# Substitutions in a minibinder against a trypanosome SPRY domain-containing protein

The target is a SPRY domain-containing protein from Trypanosoma, or possibly one domain of it. Its binding site combines a short stretch of strand with neighbouring loops.

Target sequence: MDSINSVTFEWVRAGPAYTLDGPHVYHSGCLGSYQPAIGGLEMPAGHGKYFYEIQTSDTRCKVGVCTEDAFLSNVNLGDVELHAAQPSSSLNSRLSEANCCLFNCLTCAVEVNGVEVRSLWRLLVPSAGARFGFLVNTDEGAVQLYVNGEYQGLIADTATGFKGKKLRPCIALDAPPTCGAGAEANKSSASVVPPRKIIASTA

Starting 79-residue minibinder: VSASAGNLKLFRRLVRRIYRRVRRQAREKGVKLSPDDLVRVVQAQFNHAIREEDPDFFKENGFTGPVTYEEVEEGIRRL

Predicted starting complex, target first:
Amino acid sequence: MDSINSVTFEWVRAGPAYTLDGPHVYHSGCLGSYQPAIGGLEMPAGHGKYFYEIQTSDTRCKVGVCTEDAFLSNVNLGDVELHAAQPSSSLNSRLSEANCCLFNCLTCAVEVNGVEVRSLWRLLVPSAGARFGFLVNTDEGAVQLYVNGEYQGLIADTATGFKGKKLRPCIALDAPPTCGAGAEANKSSASVVPPRKIIASTA
Amino acid sequence: VSASAGNLKLFRRLVRRIYRRVRRQAREKGVKLSPDDLVRVVQAQFNHAIREEDPDFFKENGFTGPVTYEEVEEGIRRL
């Protein structure tokens, strides 16, 4: 099959810092930095290519892909914070399996289980309203990133360990920098963008 | 900058270069960056250079680990 499945989905599981509303995730608390939120789109291994886009409200967002087993049903997502330098205790036992691969929208770094593993082209973070597209190749376990329709590179390759694994969309939003009056305006959100035709790259 | 900033002259020159590039790109794209965001972006780009672009050069100049947020914040403040 040479076609790409451009899909939409809803968020199905997230840490308590979030309010879920179909395709939308809102950081609704003053605490809870970079807890995971997991998409309902299931991408089984060996099932070709999927493409989805997530639009972010600001730069304090991480967006990407995780394995189905990254966050087992008995894991309390409120205890997981996907920080670049300090992986949570629930993820530390799985670092060798690469359970969660996110692009940091502020630093333009690729993070595996919260640990920076490489950077993409030192691109400055896109403005508010940026669309982050993920071309997920379930046959190779590879993930390619697009920003506002322009190809940016691989965020997951064979070293990431996704091949042979069922994958899901995954994001993490930071808590607001301040809490109190006006804090609602500083809260991050992300939304699944409705499907479009696949964006071609001449790179 | 502890072990990571042994060559202070080089550190400050690179912080300035990266800072100016980030500021210019933010203006061109209409991106608002807080002071904290600027420190984190500059830190990330500096550490990318240490880790991936020329690790032997940086090691020879006394950078034995990543630059810290506090070191970059101070470097930006001195600009």

Initially, binder helix 2 rests Asp37, Arg40 and Val41 on target Leu106, Ala44 on target Thr107 and His48 on target Ser119, while its Arg51 forms a salt bridge with target Glu116. From helix 1, Gln25 lies against target Leu124. All structures and binding outcomes here are computed rather than measured. Substitutions always refer to the binder.

## 1. Lys29Met, Asp37Ala and Glu52Gln

The predicted outcome of Lys29Met, Asp37Ala and Glu52Gln is a large loss of binding. Beforehand, Asp37 sits against target Leu106, while Lys29 and Glu52 graze target Leu124 and Val117, respectively. With these charged side chains replaced, the mutant cannot be placed reliably, and no single substitution can be blamed.

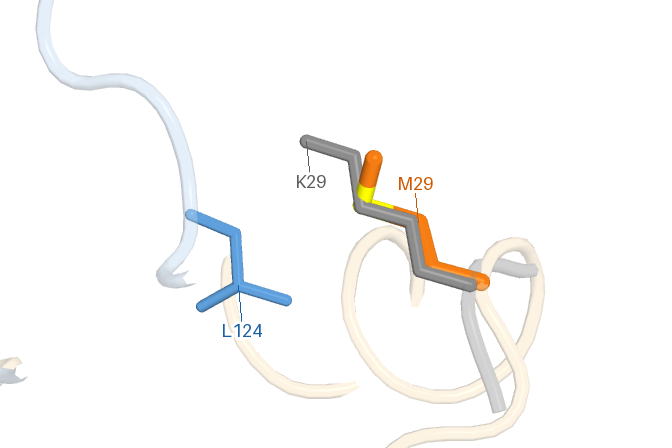
Lys29Met near target Leu124, overlaid on the earlier pose, with the old side chain gray, the new one orange and target residues blue. Dashes in these pictures mark polar contacts in a single prediction; only those that persist from model to model count as bonds in the text.

## 2. Arg21Glu and Lys29Met

Swapped into the starting design, Arg21Glu and Lys29Met impair predicted binding. Both lie in helix 1, where Arg21 has no stable target contact and Lys29 only brushes target Leu124. The helix becomes more negative, but the mutant has no dependable pose, so contacts cannot explain the loss.

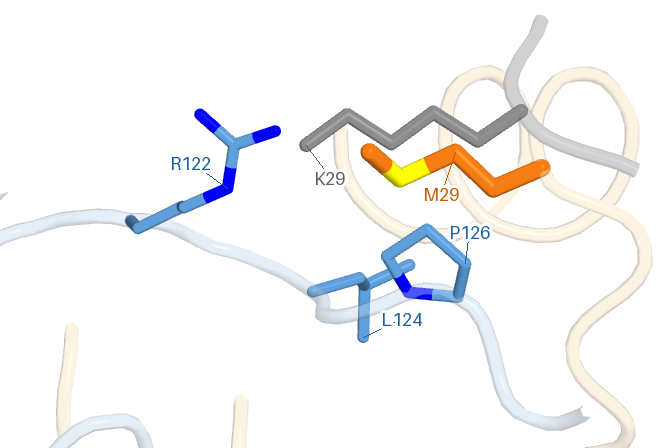
Lys29Met with target Arg122, Leu124 and Pro126.

## 3. Val22Met, Ala26Phe and Gly30Tyr

If we introduce Val22Met, Ala26Phe and Gly30Tyr, we see looser modelled binding. Val22 and Ala26 in helix 1 lightly touch target Leu124, and Gly30 in the following loop has no lasting contact. The mutant's placement is uncertain. Larger side chains may crowd this edge, or the loop may need glycine's flexibility.

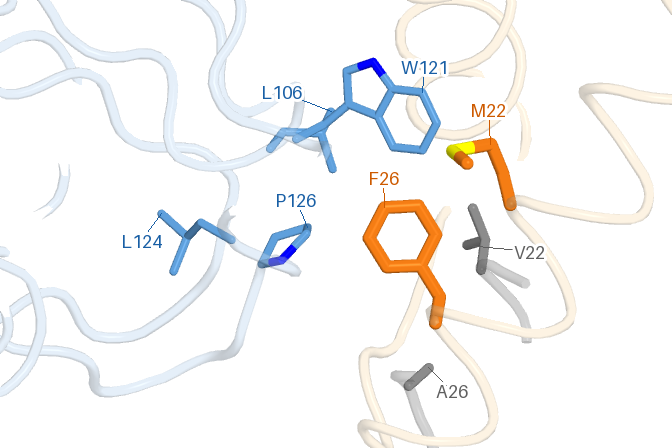
Ala26Phe and Val22Met with target Leu106, Trp121, Leu124 and Pro126.

## 4. Arg21Thr

Per the model, Arg21Thr probably does not alter affinity. Unlike arginine, the helix 1 threonine just reaches target Leu123, but the binder shifts and its Arg40 leaves target Leu106. These effects may cancel, and the starting design is retained.

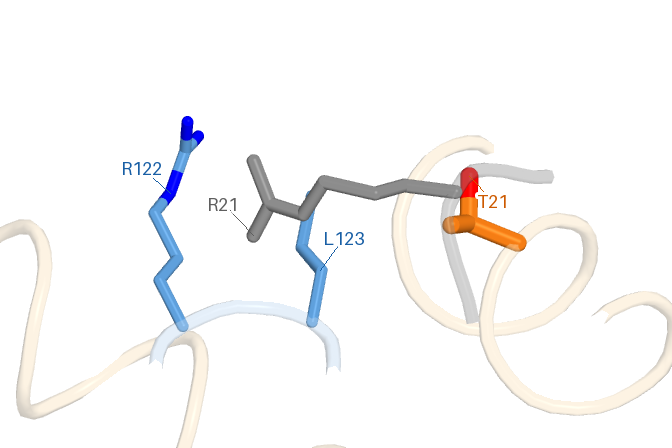
Arg21Thr with target Arg122 and Leu123.

## 5. Val31Arg and Gln43Arg

After Val31Arg and Gln43Arg, the binder is predicted to hold the target more tightly than the best design so far does. In the binder loop, Val31 only skims target Val125, Pro126 and Ser127, whereas Arg31 hydrogen-bonds to the Val125 backbone and rests on Ser127. In helix 2, position 43 goes from no stable contact to a salt bridge with target Glu116.

Binder Arg51 exchanges its own Glu116 salt bridge for a hydrogen bond to the target Val117 backbone, and binder Gln25 moves from target Leu124 to Leu123. Arginine's reach and hydrogen-bond donors plausibly suit both positions, although their contributions cannot be separated. Both substitutions are carried forward.

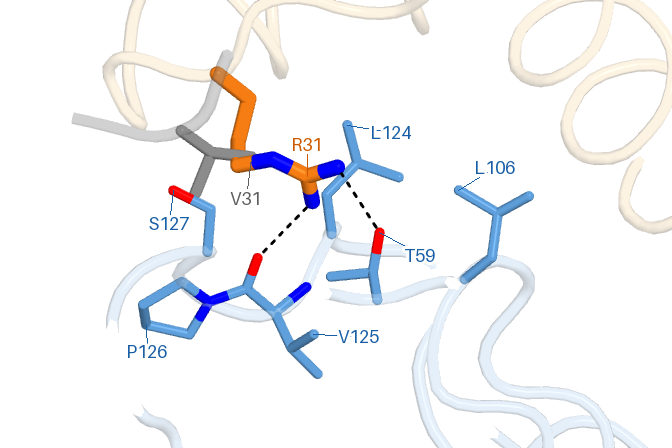
Val31Arg with target Val125, Pro126, Ser127 and nearby residues.

## 6. His48Ser

Relative to the best design so far, His48Ser makes the computed interaction stronger. In helix 2, histidine presses on target Ser119, while serine only grazes target Ser119 and Trp121. Binder Glu52 now hydrogen-bonds to the Ser119 backbone, and binder Arg43 and Arg51 settle against target Ala85 and Glu116, respectively, although Gln25 leaves target Leu123. The smaller side chain may let the helix seat better. Ser48 is kept.

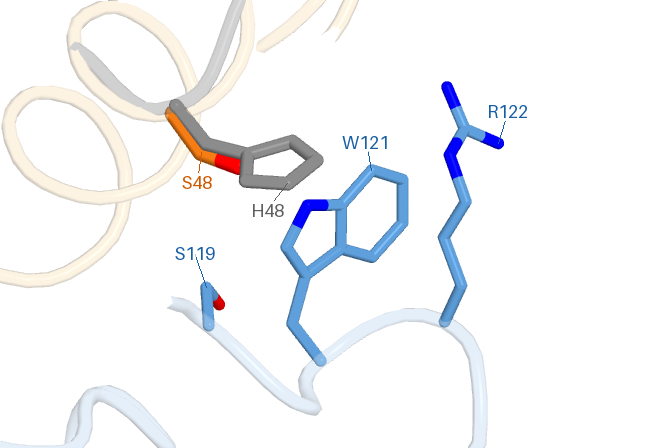
His48Ser with target Ser119, Trp121 and Arg122.

## 7. Arg43Phe

The outcome of Arg43Phe is a large loss of predicted binding. Binder Arg43 lies against target Ala85, and with phenylalanine no reliable complex emerges. A rigid, uncharged ring is probably a poor replacement for a flexible, positive side chain within reach of target Glu116.

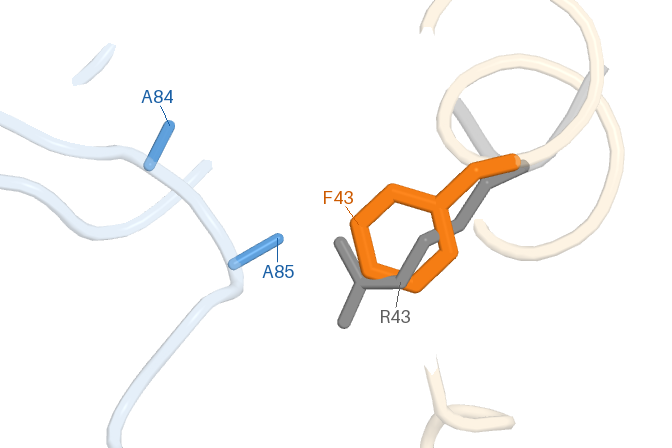
Arg43Phe overlaid on the earlier pose, with target Ala84 and Ala85.

## 8. Arg40Ile and Glu53Gln

Swapped into the best design so far, Arg40Ile and Glu53Gln impair modelled binding. In helix 2, Ile40 preserves arginine's packing against target Leu106. Gln53 hydrogen-bonds to target Arg122, where Glu53 only brushes that residue and target Trp121. These contacts do not explain the decline, though neutralizing Glu53 might weaken a longer-range attraction to Arg122.

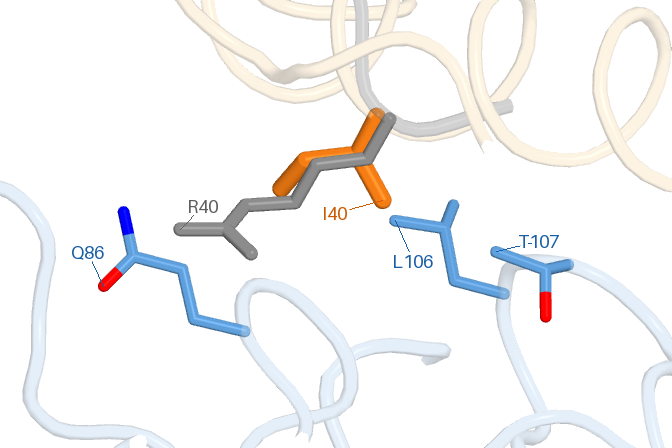
Arg40Ile with target Gln86, Leu106 and Thr107.

## 9. Arg43Leu and Gln45Phe

If we introduce Arg43Leu and Gln45Phe, we expect much looser binding. In helix 2, Arg43 contacts target Ala85 and Gln45 contacts target Trp121, but the more hydrophobic mutant finds no convincing pose. The result is consistent with a need for Arg43, although Phe45 may contribute.

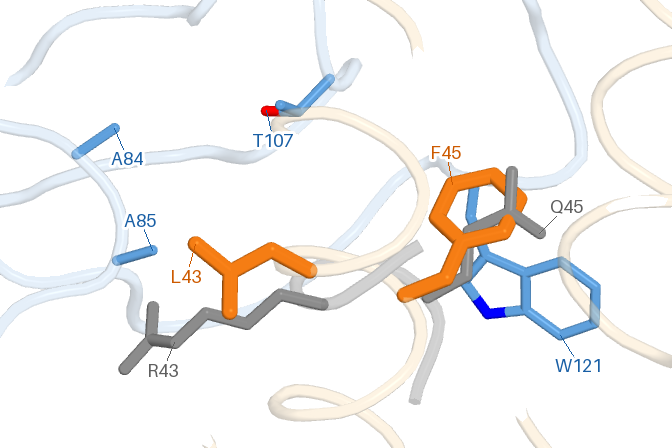
Gln45Phe and Arg43Leu with target Ala84, Ala85, Thr107 and Trp121.

## 10. Asp37Ala

Per the model, Asp37Ala probably lowers affinity sharply. Binder Asp37 meets target Leu106, and trimming it to a methyl group leaves the binding mode undefined. Its packing, its charge or both may matter. This substitution could also account for the loss in mutant 1, though the background differs.

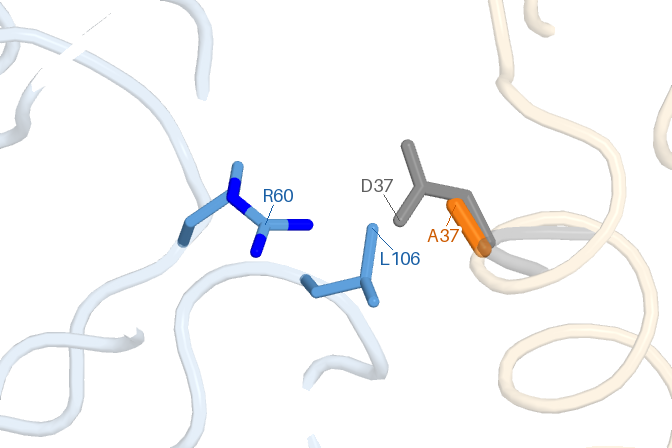
Asp37Ala overlaid on the earlier pose, with target Arg60 and Leu106.

## 11. Leu38Ile and Arg40Glu

After Leu38Ile and Arg40Glu, the modelled binder grips the target more tightly than the best design so far does. In helix 2, neither Leu38 nor Ile38 steadily contacts the target, and Glu40 lies on target Leu106 as arginine does. Binder Arg43 loses its packing against target Ala85, so the contacts leave the gain unexplained. Charge reversal or altered packing within the binder may help. Both substitutions are adopted.

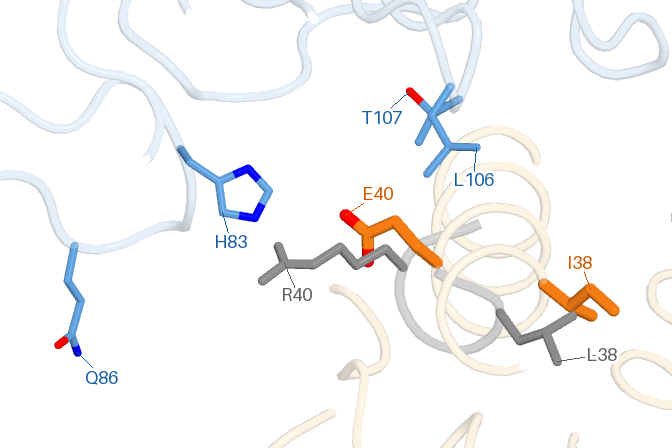
Arg40Glu and Leu38Ile with target His83, Gln86, Leu106 and Thr107.

## 12. Ala3Leu, Gln25Val and Ala26Leu

Relative to the best design so far, Ala3Leu, Gln25Val and Ala26Leu make the predicted interaction stronger. Position 3, in the N-terminal loop, has no lasting target contact either way. In helix 1, Gln25 is by now back against target Leu123, a contact that valine gives up, while Leu26 newly grazes target Val125. Binder Leu33 also comes to rest on target Leu106, suggesting an indirect gain in hydrophobic packing. All three are carried forward, with their individual effects unresolved.

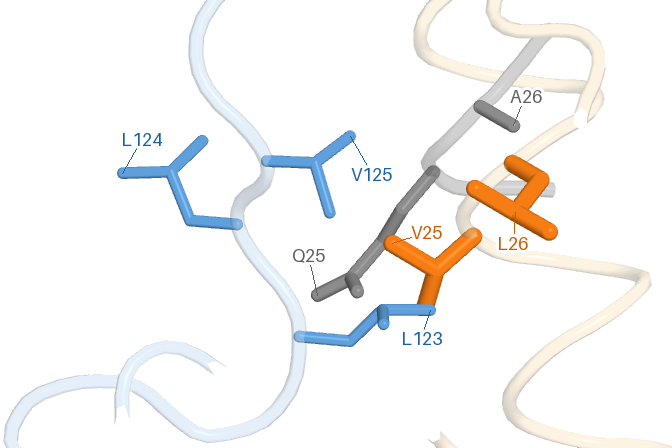
Gln25Val and Ala26Leu with target Leu123, Leu124 and Val125.

## 13. Val41Trp and Ala44Arg

The computed outcome of Val41Trp and Ala44Arg is a severe loss of binding. Val41 and Ala44 are small helix 2 residues that fit against target Leu106 and Thr107, respectively. The mutant has no trustworthy pose, probably because bulky side chains here hold the helix away from the target.

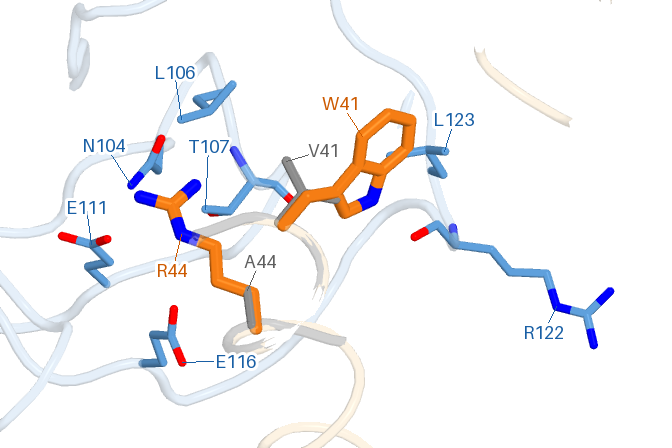
Val41Trp and Ala44Arg overlaid on the earlier pose, with target residues including Leu106, Thr107 and Glu116.

## 14. Ala44Leu and Tyr69Thr

Swapped into the best design so far, Ala44Leu and Tyr69Thr greatly impair predicted binding. Ala44 sits on target Thr107, while Tyr69 in helix 4 has no stable target contact. Again the complex is poorly defined. Crowding at position 44 would fit both this mutant and the previous one, but Thr69 could also disturb the binder's fold.

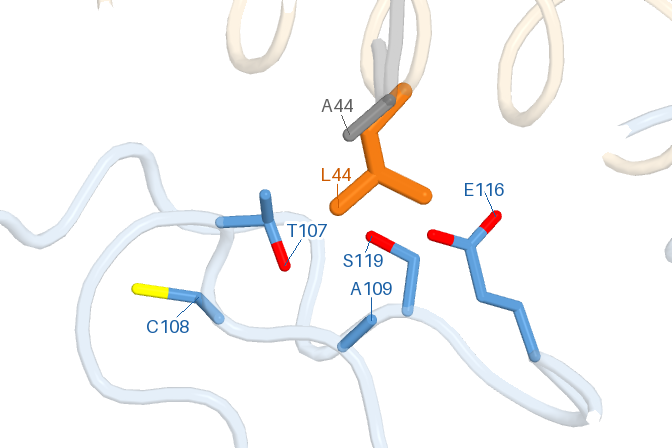
Ala44Leu with target Thr107, Cys108, Ala109, Glu116 and Ser119.

## 15. Arg31Ile and Gln45His

If we introduce Arg31Ile and Gln45His, we see looser computed binding. Arg31 at this stage hydrogen-bonds to the backbone of target Pro126. Isoleucine's side chain cannot do so and merely skims target Val125. Gln45 lightly touches target Thr107, Ser119 and Trp121, whereas His45 packs against Trp121, which also gains packing and a hydrogen bond from binder Ser48. Losing the loop's backbone bond may outweigh these additions.

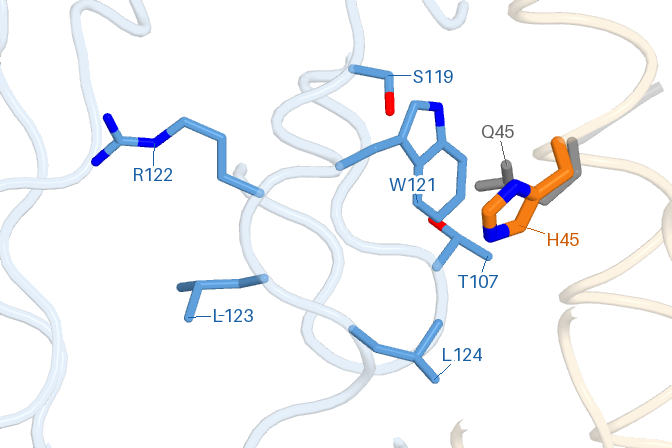
Gln45His with target Thr107, Ser119, Trp121 and nearby residues.

## 16. Arg43Ile

Per the model, Arg43Ile probably lowers affinity greatly. In the best design so far, Arg43 again rests on target Ala85 and forms a salt bridge with target Glu116, but isoleucine makes no steady contact. Binder Arg51 takes over the salt bridge, while Glu40 leaves target Thr107 and Glu52 leaves target Arg118. Pairing with Glu116 from position 51 apparently cannot compensate, suggesting that Arg43 helps seat the whole helix.

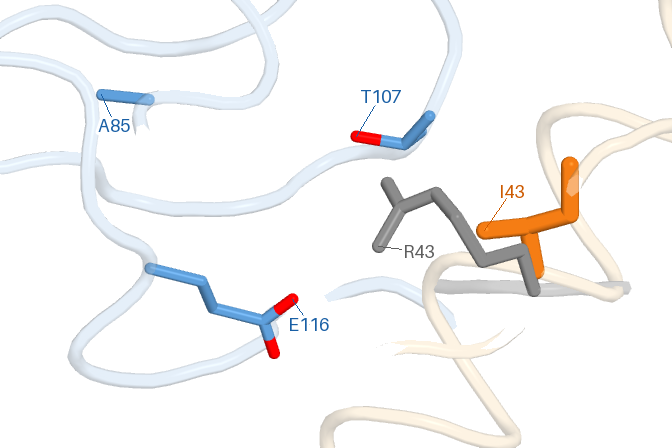
Arg43Ile with target Ala85, Thr107 and Glu116.

## 17. Gln45Ser, Asn47Lys and Glu70Thr

After Gln45Ser, Asn47Lys and Glu70Thr, the binder is expected to hold the target far more loosely than the best design so far does. In helix 2, Ser45 turns a glancing contact with target Trp121 into packing, and Lys47 loses asparagine's light touch on target Glu116. Position 70 in helix 4 has no steady contact before or after.

The binder shifts, bringing its Ala49 and Glu52 onto target Trp121 and its Arg31 onto target Ser127. Binder Arg51 loses its packing against target Glu116 and Val117 and its hydrogen bond to the Val117 backbone, which may explain the decline.

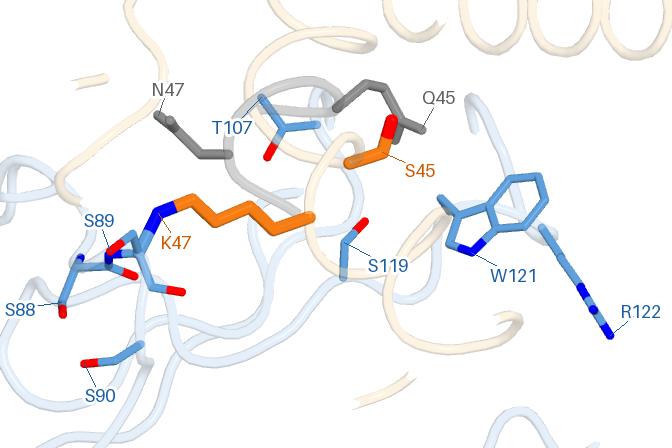
Gln45Ser and Asn47Lys with target residues including Thr107, Ser119 and Trp121.

## The best design and what the target favors

Mutant 12 is the best design overall, with far stronger predicted binding than the start. It carries Ala3Leu, Gln25Val, Ala26Leu, Val31Arg, Leu38Ile, Arg40Glu, Gln43Arg and His48Ser. Its interface is modelled with confidence, although binder Arg21 lies near the like-charged target Arg122.

Final sequence: VSLSAGNLKLFRRLVRRIYRRVRRVLREKGRKLSPDDIVEVVRAQFNSAIREEDPDFFKENGFTGPVTYEEVEEGIRRL

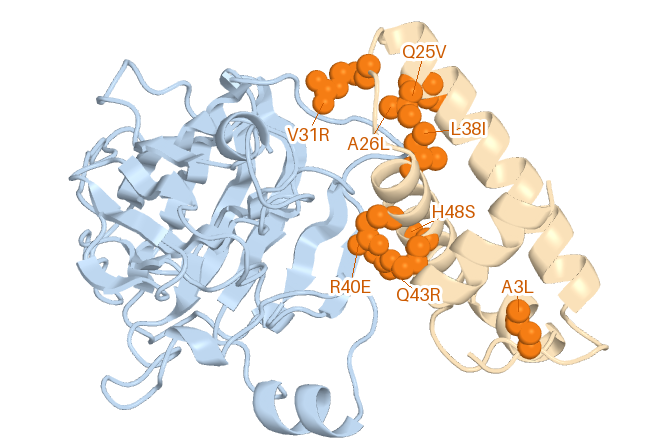
The final complex, with the target pale blue, the binder pale orange and side chains that differ from the start as orange spheres.

The predictions favor an interface carried mainly by helix 2. Binder Asp37, Glu40 and Val41, joined by the hydrophobic loop residue Leu33, gather around target Leu106, and the small Ala44 fits against target Thr107. Along the target strand, they favor long, charged side chains: binder Arg43 pairs with target Glu116, while Arg51 and Glu52 bond to the backbones of target Val117 and Ser119. Serine is preferred to histidine at binder position 48, and arginine at 31 reaches the target backbone at Pro126.

The predictions most clearly disfavor hydrophobic replacements for binder Arg43 and alanine in place of Asp37. Combined substitutions also argue, less directly, against bulk at binder positions 41 and 44 and against losing Arg31. Extra contact with target Trp121 brings no predicted benefit in the mutants that give up a backbone hydrogen bond from Arg31 or Arg51.